User: The target is an SRPBCC family protein from Actinomycetes, possibly a single domain of it, and the binder is a nanobody.

Target sequence: MPEIARRRRTQPPPPHIVYQALIDPDRDPRRPWLILHEDEQRPEVAEMVEPALVVWTSIWPWRRDARIGFELSGSRRSSTTVCWILTVDDPVPDDETILRMRKRVNELINANLRSTFGQ

Starting nanobody: QWQLVESGGGLVQAGGSLRLSCTASGFTVSSYVMGWYRQTAGNEREWVAFIATFGLTVYADSVKGRFTISRDNAKNTVYLQMNSLKPEDTAVYYCAAVIFSGLSYTKYWGQGTPVTVSS

The two are predicted to dock like this:
């Protein structure tokens, strides 16, 4: 499956905490972060191996073959380096669509999820 | 019936290389997250590397850059290429298939293959 985007950033808590947030986004209803647009759908966890791997199904109903893979690295006493990887089947979307898809994953993970750890 | 058979372990000098193989029967390796674990005497098994069904690979920090997990679907086999081996890599290495049920998972284990790295 072609990779169309990735981003590597640090999240403050250790990997087991980031892992739990990714497999159960509604775990803390006082701090919602998986805020989807009307043209998006809730992802399901397709694959998971604690604490290093989570794979989501697509958030886009118009591109259901998309997958969002999360590589989590770090120790139990450190922050987590999160690399998310967005893949699709052929045909690959045009550049404008790729940019919008990348922006949405960045907003959900690198902005929304991250803000839950600062509060 | 499911079976995982590891091979390729042995004695090697520090700085050397080994390639471990894990051949599956009764299921298709590309349909599951496959991984390698290792265990030293008196300790729990620790994860080493995983390969997701769509091909994303993840590594424990202690082996990143030295070990490579790969998959040959035609041979129904998963490999662990281990380079720049260190004495602390000495362990029994286990292949595993990860089986998901909802938000839980179990692992189906091979028998293990011992690796000894001499200084």
């Amino acid at each position: 499956m072609p990779e169309i985007a990735r981003r590597r950033r640090t999240q403050p808590p250790p990997p087991h905490i980031v892992y739990q947030a990714l497999i159960d986004p509604d775990r803390d209803p006082r701090r919602p972060w998986l805020i989807l647009h009307e043209d998006e759908q809730r992802p399901e966890v397709a694959e998971m191996v604690e604490p290093a791997l989570v794979v989501w199904t697509s958030i886009w109903p118009w591109r259901r073959d998309a997958r969002i893979g999360f590589e989590l690295s770090g120790s139990r006493r450190s922050s987590t380096t999160v690399c998310w990887i967005l893949t699709v089947d052929d045909p690959v979307p045009d550049d404008e669509t790729i940019l919008r898809m990348r922006k949405r994953v960045n907003e959900l993970i690198n902005a929304n999820l991250r803000s839950t750890f600062g509060q | 019936q499911w079976q995982l058979v590891e091979s390729g372990g042995g004695l090697v000098q520090a700085g050397g290389s080994l390639r471990l193989s894990c051949t599956a029967s009764g299921f298709t390796v590309s349909s599951y997250v496959m991984g390698w674990y290792r265990q030293t005497a008196g300790n729990e098994r620790e994860w080493v590397a995983f390969i997701a069904t769509f091909g994303l690979t993840v590594y424990a920090d202690s082996v990143k850059g030295r070990f490579t997990i790969s998959r040959d679907n035609a041979k129904n086999t998963v490999y662990l290429q281990m380079n720049s081996l260190k004495p602390e890599d000495t362990a029994v290495y286990y292949c595993a298939a990860v089986i998901f049920s909802g938000l839980s998972y179990t692992k189906y284990w091979g028998q293990g293959t011992p690796v000894t790295v001499s200084s």

Where does the nanobody sit?

Expert: Mainly on the target's strands and adjoining loops, along Val45 to Val55 and across to Glu71 and Ile85. Numbering is sequential along each chain, with no antibody scheme applied. Every structure and outcome here is computed rather than measured.

User: Tell me whether T57I+Y105A affects binding.

Expert: It doesn't appear to in the prediction, so the starting design remains the baseline, the best so far. Binder position 57 in CDR2 only grazes target Glu71 either way. In CDR3, Tyr105 rests on target Met48 and hydrogen-bonds to the Glu50 backbone, while alanine keeps just a faint touch on Met48. The contacts don't explain why that loss is tolerated.

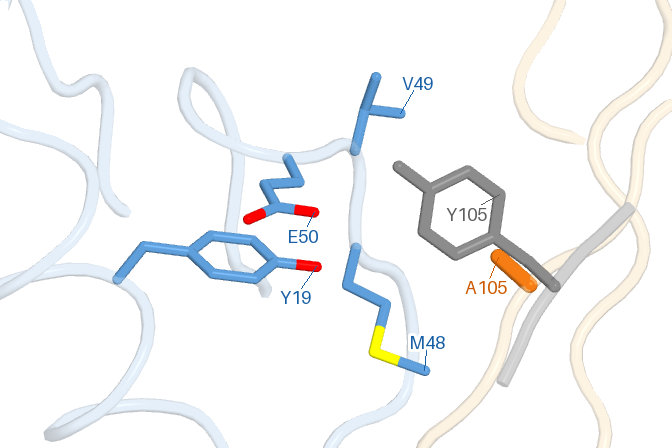
Y105A is shown near target Met48 and Glu50, with the old side chain gray, the new one orange and target residues blue. These views use one predicted model apiece and draw its polar contacts as dashes; some don't hold up in repeat predictions, and the text doesn't count them.

User: Is it correct to say that T53K+Y59H outperforms the baseline?

Expert: Yes, it is predicted to, and it becomes the baseline. In CDR2, Lys53 keeps threonine's packing and backbone hydrogen bond with target Glu47 but loses the side-chain bond. Binder His59, like the tyrosine, only brushes target Glu71. No new contact accounts for the gain.

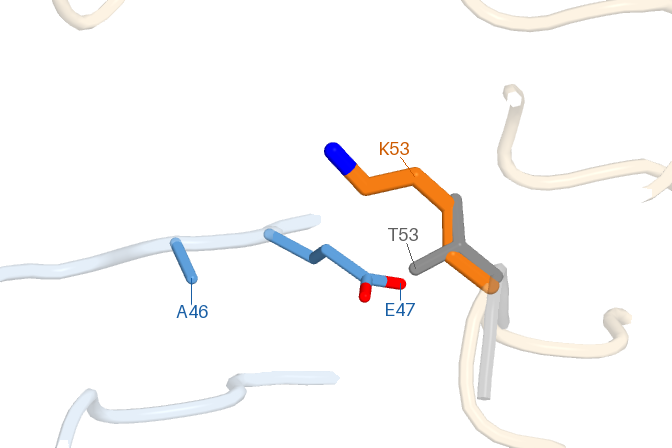
T53K is shown beside target Ala46 and Glu47.

User: Is the effect of F50W+K53H on affinity positive, negative, or null?

Expert: Strongly negative, as modelled. Binder Phe50 lies against target Val49 and binder Lys53 against target Glu47, but this candidate cannot be placed reliably. Tryptophan may be too bulky there, though the histidine could also be responsible.

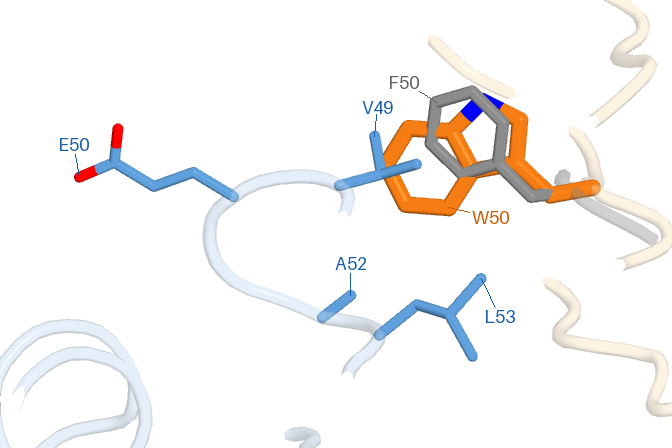
F50W is shown among target Val49, Glu50, Ala52 and Leu53.

User: Does F54Y+G102N affect binding?

Expert: It doesn't appear to; predicted binding is about level, and the baseline stays. Binder Phe54 skims target Met1 and Glu47, whereas tyrosine settles against Met1 and Arg67. In CDR3, Asn102 loses glycine's faint touch on target Met48. Added contact need not mean a better design.

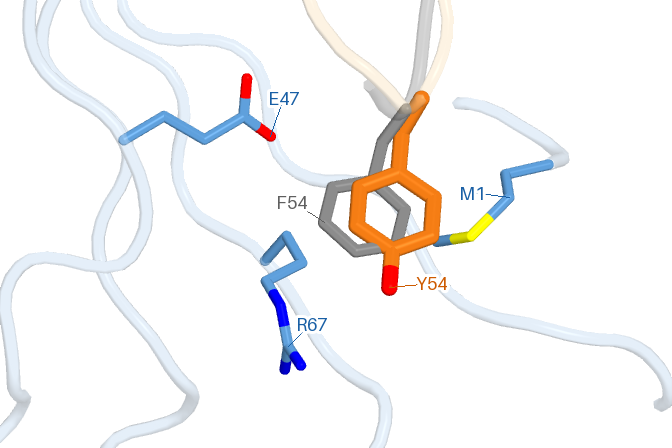
F54Y is shown with target Met1, Glu47 and Arg67.

User: Does F100K outperform the baseline?

Expert: Yes, by a large predicted margin, and it is carried forward. In CDR3, Phe100 lies on target Glu47 and Met48. Lysine instead runs along target Val45, Ala46 and Met48 and hydrogen-bonds to the Val45 backbone, while binder Leu103 also gains contact with Val45. A flexible chain with a donor at its tip probably suits this spot, since it can both pack and reach a backbone carbonyl.

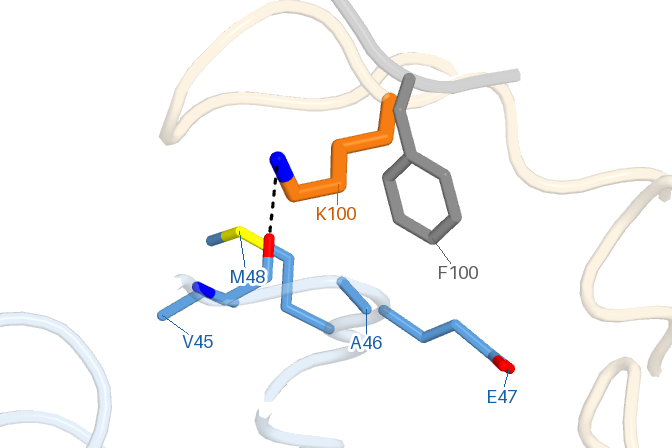
F100K is shown along target Val45, Ala46, Glu47 and Met48.

User: Is the effect of F50I+L103F positive, negative, or null?

Expert: Negative, with a large predicted loss. Binder Ile50 still meets target Val49, but Phe103 gives up leucine's packing on target Val45 and only grazes Met48. Binder Lys100 also loses target Ala46. Altered shape at either position could disturb the fit.

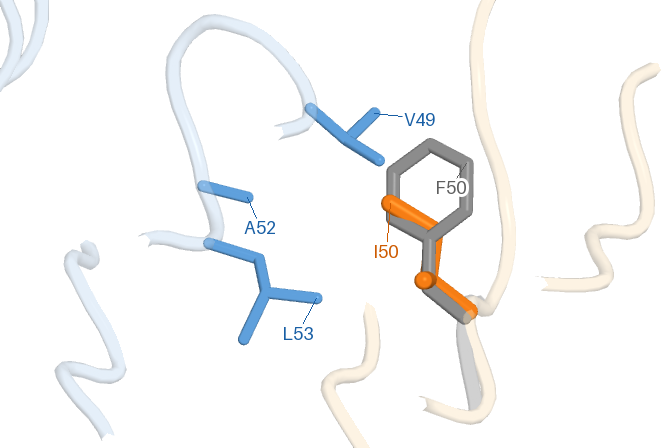
F50I is shown near target Val49, Ala52 and Leu53.

User: Tell me whether L103T+S104G affects binding.

Expert: It seems to: predicted binding weakens. Binder Thr103 loses leucine's contact with target Val45, and position 104 stays marginal beside target Met48. Binder Lys100 loses its hydrogen bond too, suggesting that a smaller side chain or a flexible glycine leaves CDR3 less well positioned.

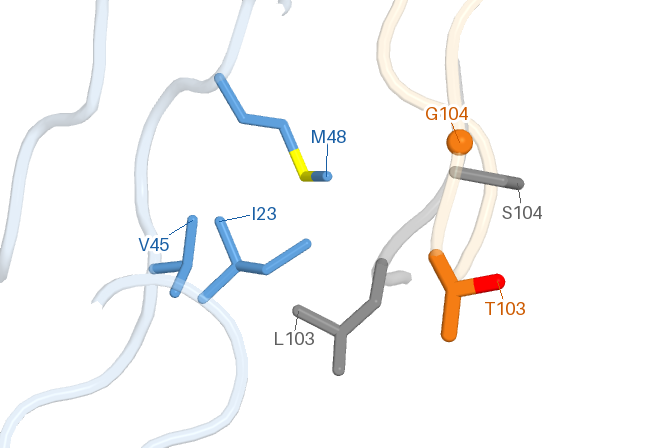
L103T+S104G is shown with target Ile23, Val45 and Met48.

User: Is it correct that S104F+Y105H outperforms the baseline?

Expert: No, it is predicted to underperform. Binder His105 preserves tyrosine's packing on target Met48 and Val49 and its bond to the Glu50 backbone. Binder Phe104, like serine, hardly reaches Met48. The cost may lie nearby, where binder Lys100 loses target Ala46 and binder Leu103 loses target Val45.

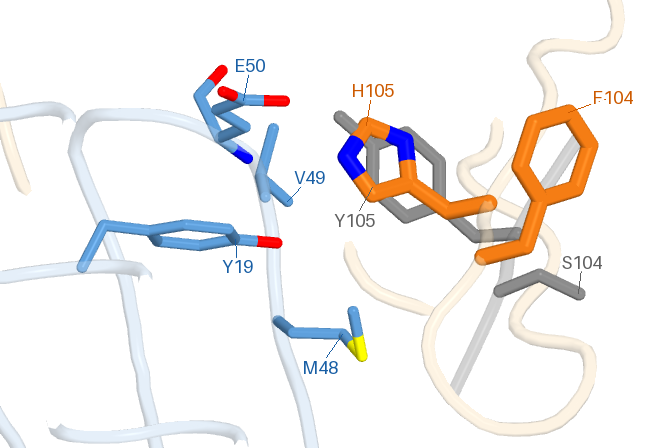
S104F+Y105H is shown near target Tyr19, Met48, Val49 and Glu50.

User: What is the effect of K53T+I99V on affinity?

Expert: Null in the prediction, so neither replacement is kept. Binder Thr53 regains its side-chain hydrogen bond to target Glu47, and binder position 99 has no lasting target contact either way. Packing shifts elsewhere, and the restored bond brings no net benefit.

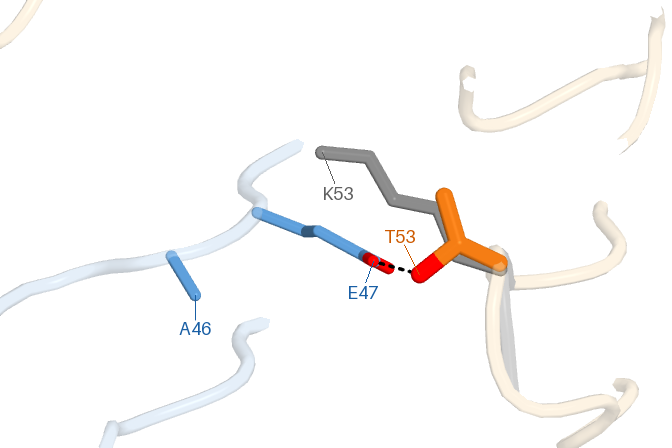
K53T is shown beside target Ala46 and Glu47.

User: Tell me whether K53T+V58I affects binding.

Expert: It seems to: predicted binding improves, making this the baseline. Binder Thr53 again bonds to target Glu47. In CDR2, Ile58 keeps valine's contacts with target Leu53 and Glu71 and adds Ala52. Binder His59 gains a backbone hydrogen bond to target Glu71, and binder Phe54 gains packing on target Glu47 and Arg67. Since K53T brings no gain alongside I99V, isoleucine's extra carbon is the likelier contributor, though it is not tested alone.

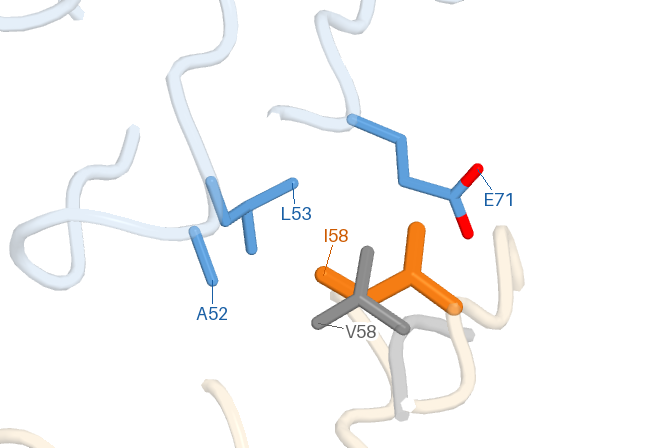
V58I is shown with target Ala52, Leu53 and Glu71.

User: Does F54K+I58K outperform that baseline?

Expert: No, it falls far below it, with no dependable predicted arrangement. Binder Phe54 covers a target patch including Met1, Val55 and Arg67, and binder Ile58 meets target Ala52 and Leu53. Putting charges into these packed positions plausibly carries a heavy cost in shedding water.

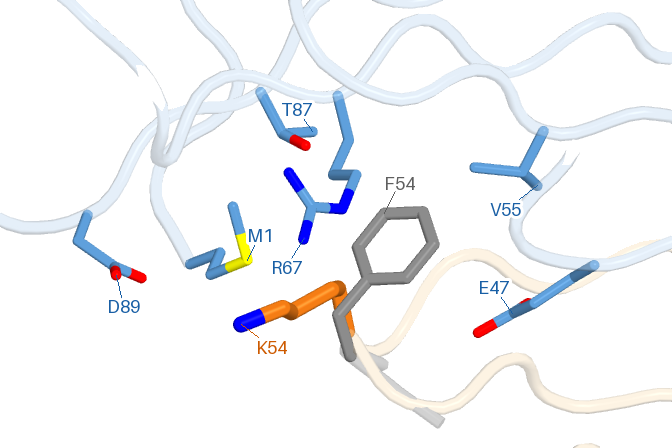
F54K is shown among target Met1, Glu47, Val55, Arg67, Thr87 and Asp89.

User: Is L56M+Y105W positive, negative, or null for affinity?

Expert: Negative, as computed. Binder Met56 extends from leucine's contact with target Ile85 to Leu53 and Gly69 through Glu71. Binder Trp105 shifts toward target Ala46 and Glu47, leaving Val49 and the Glu50 backbone bond. That shift, with losses at binder Phe54 and His59, may outweigh methionine's wider reach.

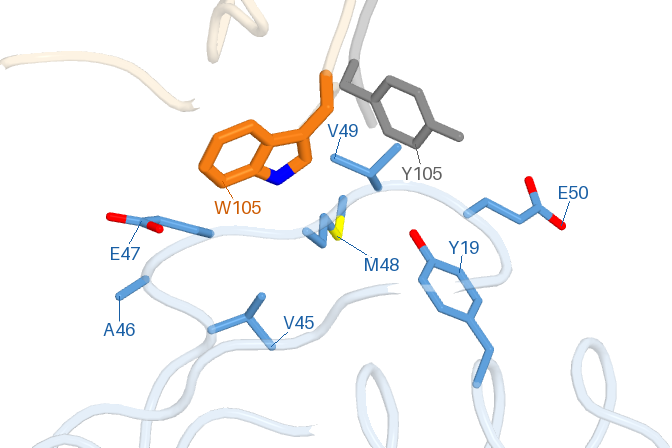
Y105W is shown with target Tyr19 and Val45 through Glu50.

User: Does V98P+Y105F affect binding?

Expert: It seems to: predicted binding weakens sharply. Binder Pro98 loses valine's hold on target Val49, Phe105 leaves target Met48 through Glu50, and binder Lys100 comes away from target Val45 and Ala46. Since an earlier candidate tolerates alanine at 105, proline distorting CDR3 is a reasonable suspicion.

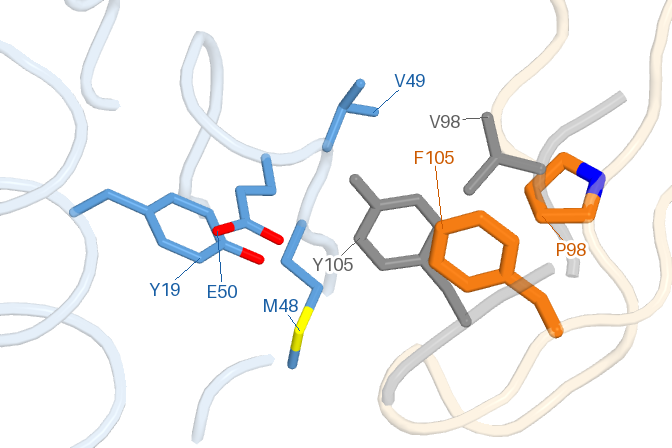
V98P+Y105F is shown near target Tyr19, Met48, Val49 and Glu50.

User: Is it correct to say that F50Y+K100G outperforms the baseline?

Expert: No, it is predicted to do far worse. Binder Tyr50 still meets target Val49, but Gly100 has no side chain to replace lysine's packing and its bond to target Val45. That is a likely cost, although the added hydroxyl at 50 may contribute.

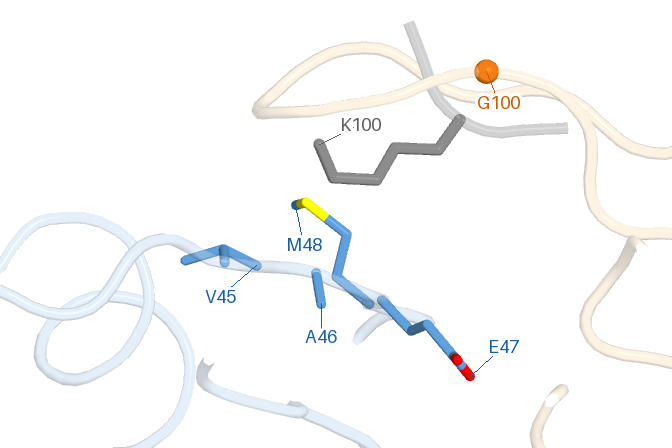
K100G is shown along target Val45, Ala46, Glu47 and Met48.

User: Is the effect of V33P+Y105H positive, negative, or null?

Expert: Strongly negative in the prediction. In CDR1, Val33 contacts target Glu47 and Leu53, and proline keeps only Glu47. Binder His105 packs as tyrosine does but here lacks the bond to target Glu50. Proline's constrained backbone may unsettle its neighbours, as binder Phe54 and His59 also lose contacts.

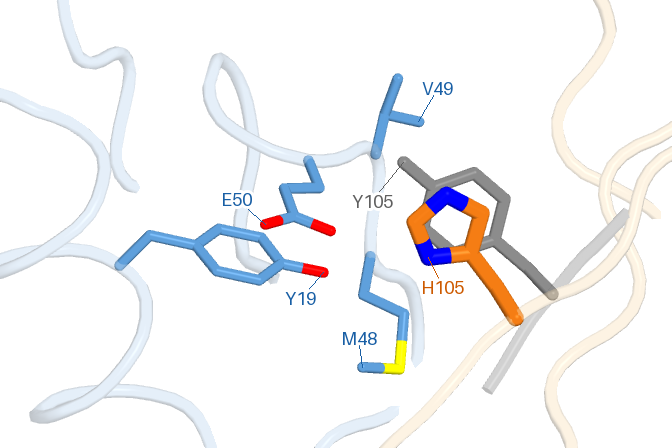
Y105H is shown near target Tyr19, Met48, Val49 and Glu50.

User: Tell me whether F54W+K100M affects binding.

Expert: It seems to: modelled binding weakens. Binder Trp54 keeps most of phenylalanine's patch but loses target Thr87. Binder Met100 lies along target Ala46 to Met48 without reaching Val45. Methionine resembles lysine without its charged, hydrogen-bonding tip, which hints that the tip matters.

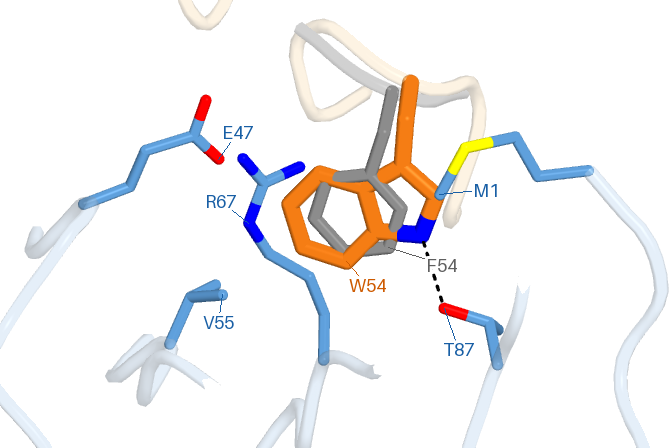
F54W is shown among target Met1, Glu47, Val55, Arg67 and Thr87.

User: Does V98Y+S104V outperform the baseline?

Expert: No, it underperforms by a wide predicted margin. Binder Tyr98 still contacts target Val49, and position 104 still only skims target Met48. Yet binder Val33, Phe54 and His59 lose contacts with target Leu53, Arg67 and Glu71, respectively. The large ring may wedge the surfaces apart.

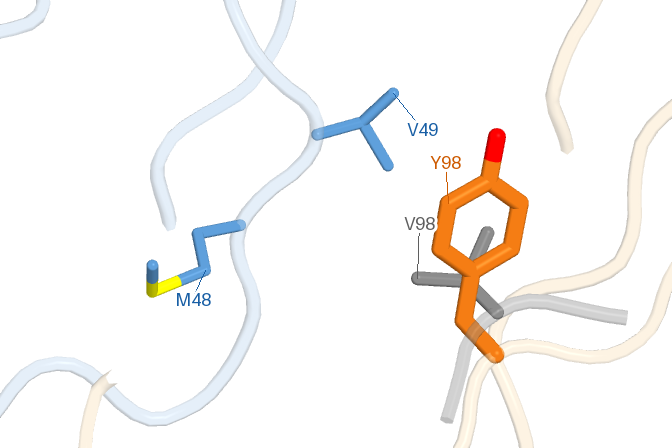
V98Y is shown beside target Met48 and Val49.

User: Is the effect of Y105H+K107I on affinity positive, negative, or null?

Expert: Positive, as predicted, and both replacements join the baseline. Binder His105 keeps the packing on target Met48 and Val49 and the Glu50 backbone bond, while position 107 makes no stable target contact before or after. Binder Val33 gains target Val49, and binder Phe50 gains target Ala52. Y105H also appears in losing candidates, so its partner seems to matter, and the contacts don't reveal what Ile107 does.

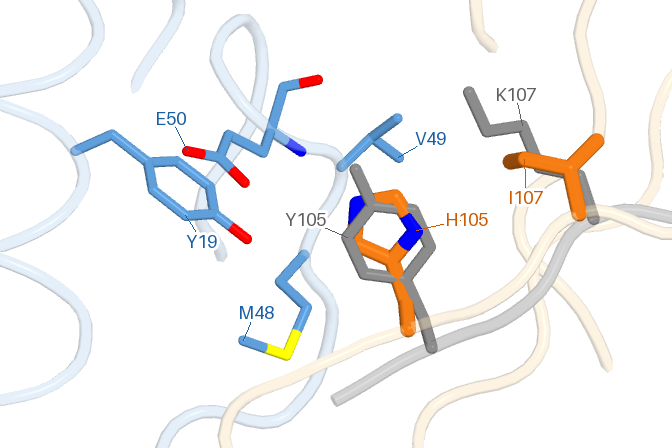
Y105H+K107I is shown with target Tyr19, Met48, Val49 and Glu50.

User: Does V33Q+S104V affect binding?

Expert: It seems to: predicted binding weakens greatly, and no trustworthy placement emerges. Binder Val33 nestles among target Glu47, Val49 and Leu53, where a longer, polar glutamine may not fit. Binder Ser104 scarcely meets target Met48, but replacing it could alter the loop's shape.

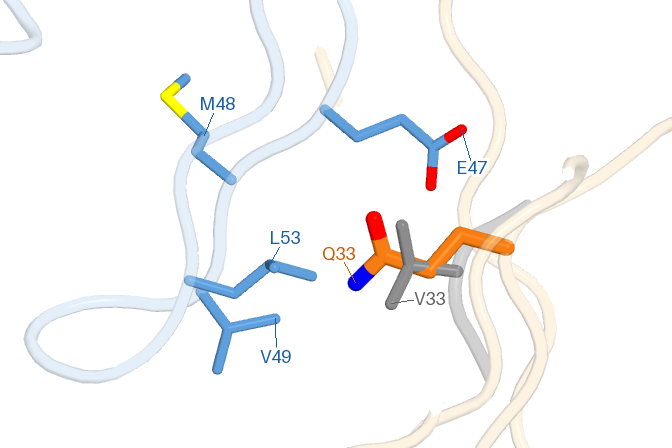
V33Q is shown among target Glu47, Met48, Val49 and Leu53.

User: Which design is best overall?

Expert: The one carrying V58I+Y59H+F100K+Y105H+K107I, with position 53 back at threonine. It is predicted to bind far better than the start, with a confidently modelled interface.

Final sequence: QWQLVESGGGLVQAGGSLRLSCTASGFTVSSYVMGWYRQTAGNEREWVAFIATFGLTIHADSVKGRFTISRDNAKNTVYLQMNSLKPEDTAVYYCAAVIKSGLSHTIYWGQGTPVTVSS

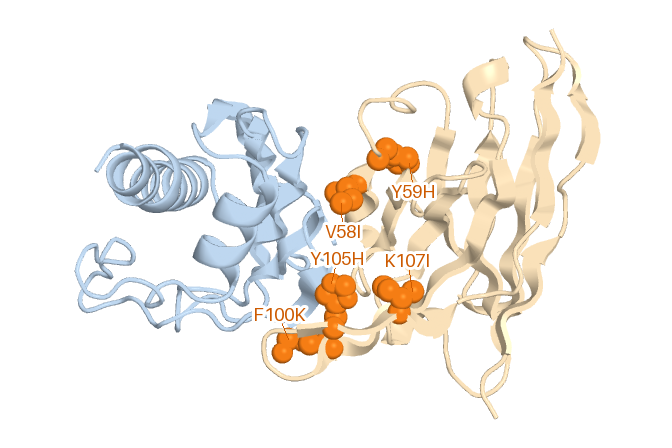
The final complex is shown with the target pale blue, the binder pale orange and the side chains that differ from the start as orange spheres.

User: What does this target want from a binder?

Expert: The predictions favor a close hydrophobic fit around target Val49, Ala52 and Leu53, supplied by compact binder Val33 and Val98, aromatic Phe50 and branched Ile58. Around that core, binder Thr53 hydrogen-bonds to target Glu47, an aromatic ring at binder 54 covers target Met1 and Arg67, and framework Lys64 forms a salt bridge with target Glu71.

The clearest preference is for lysine at binder 100, stretched along target Val45, Ala46 and Met48, although its hydrogen bond is not seen in the final model. At binder 105, histidine or tyrosine can both cover target Met48 and reach the Glu50 backbone.

The predictions disfavor proline or larger side chains at binder 33 and 98, lysines at 54 and 58 together, and replacing Phe50, Lys100, Leu103 or Ser104. Those cautions come from paired replacements, so each position's share remains uncertain.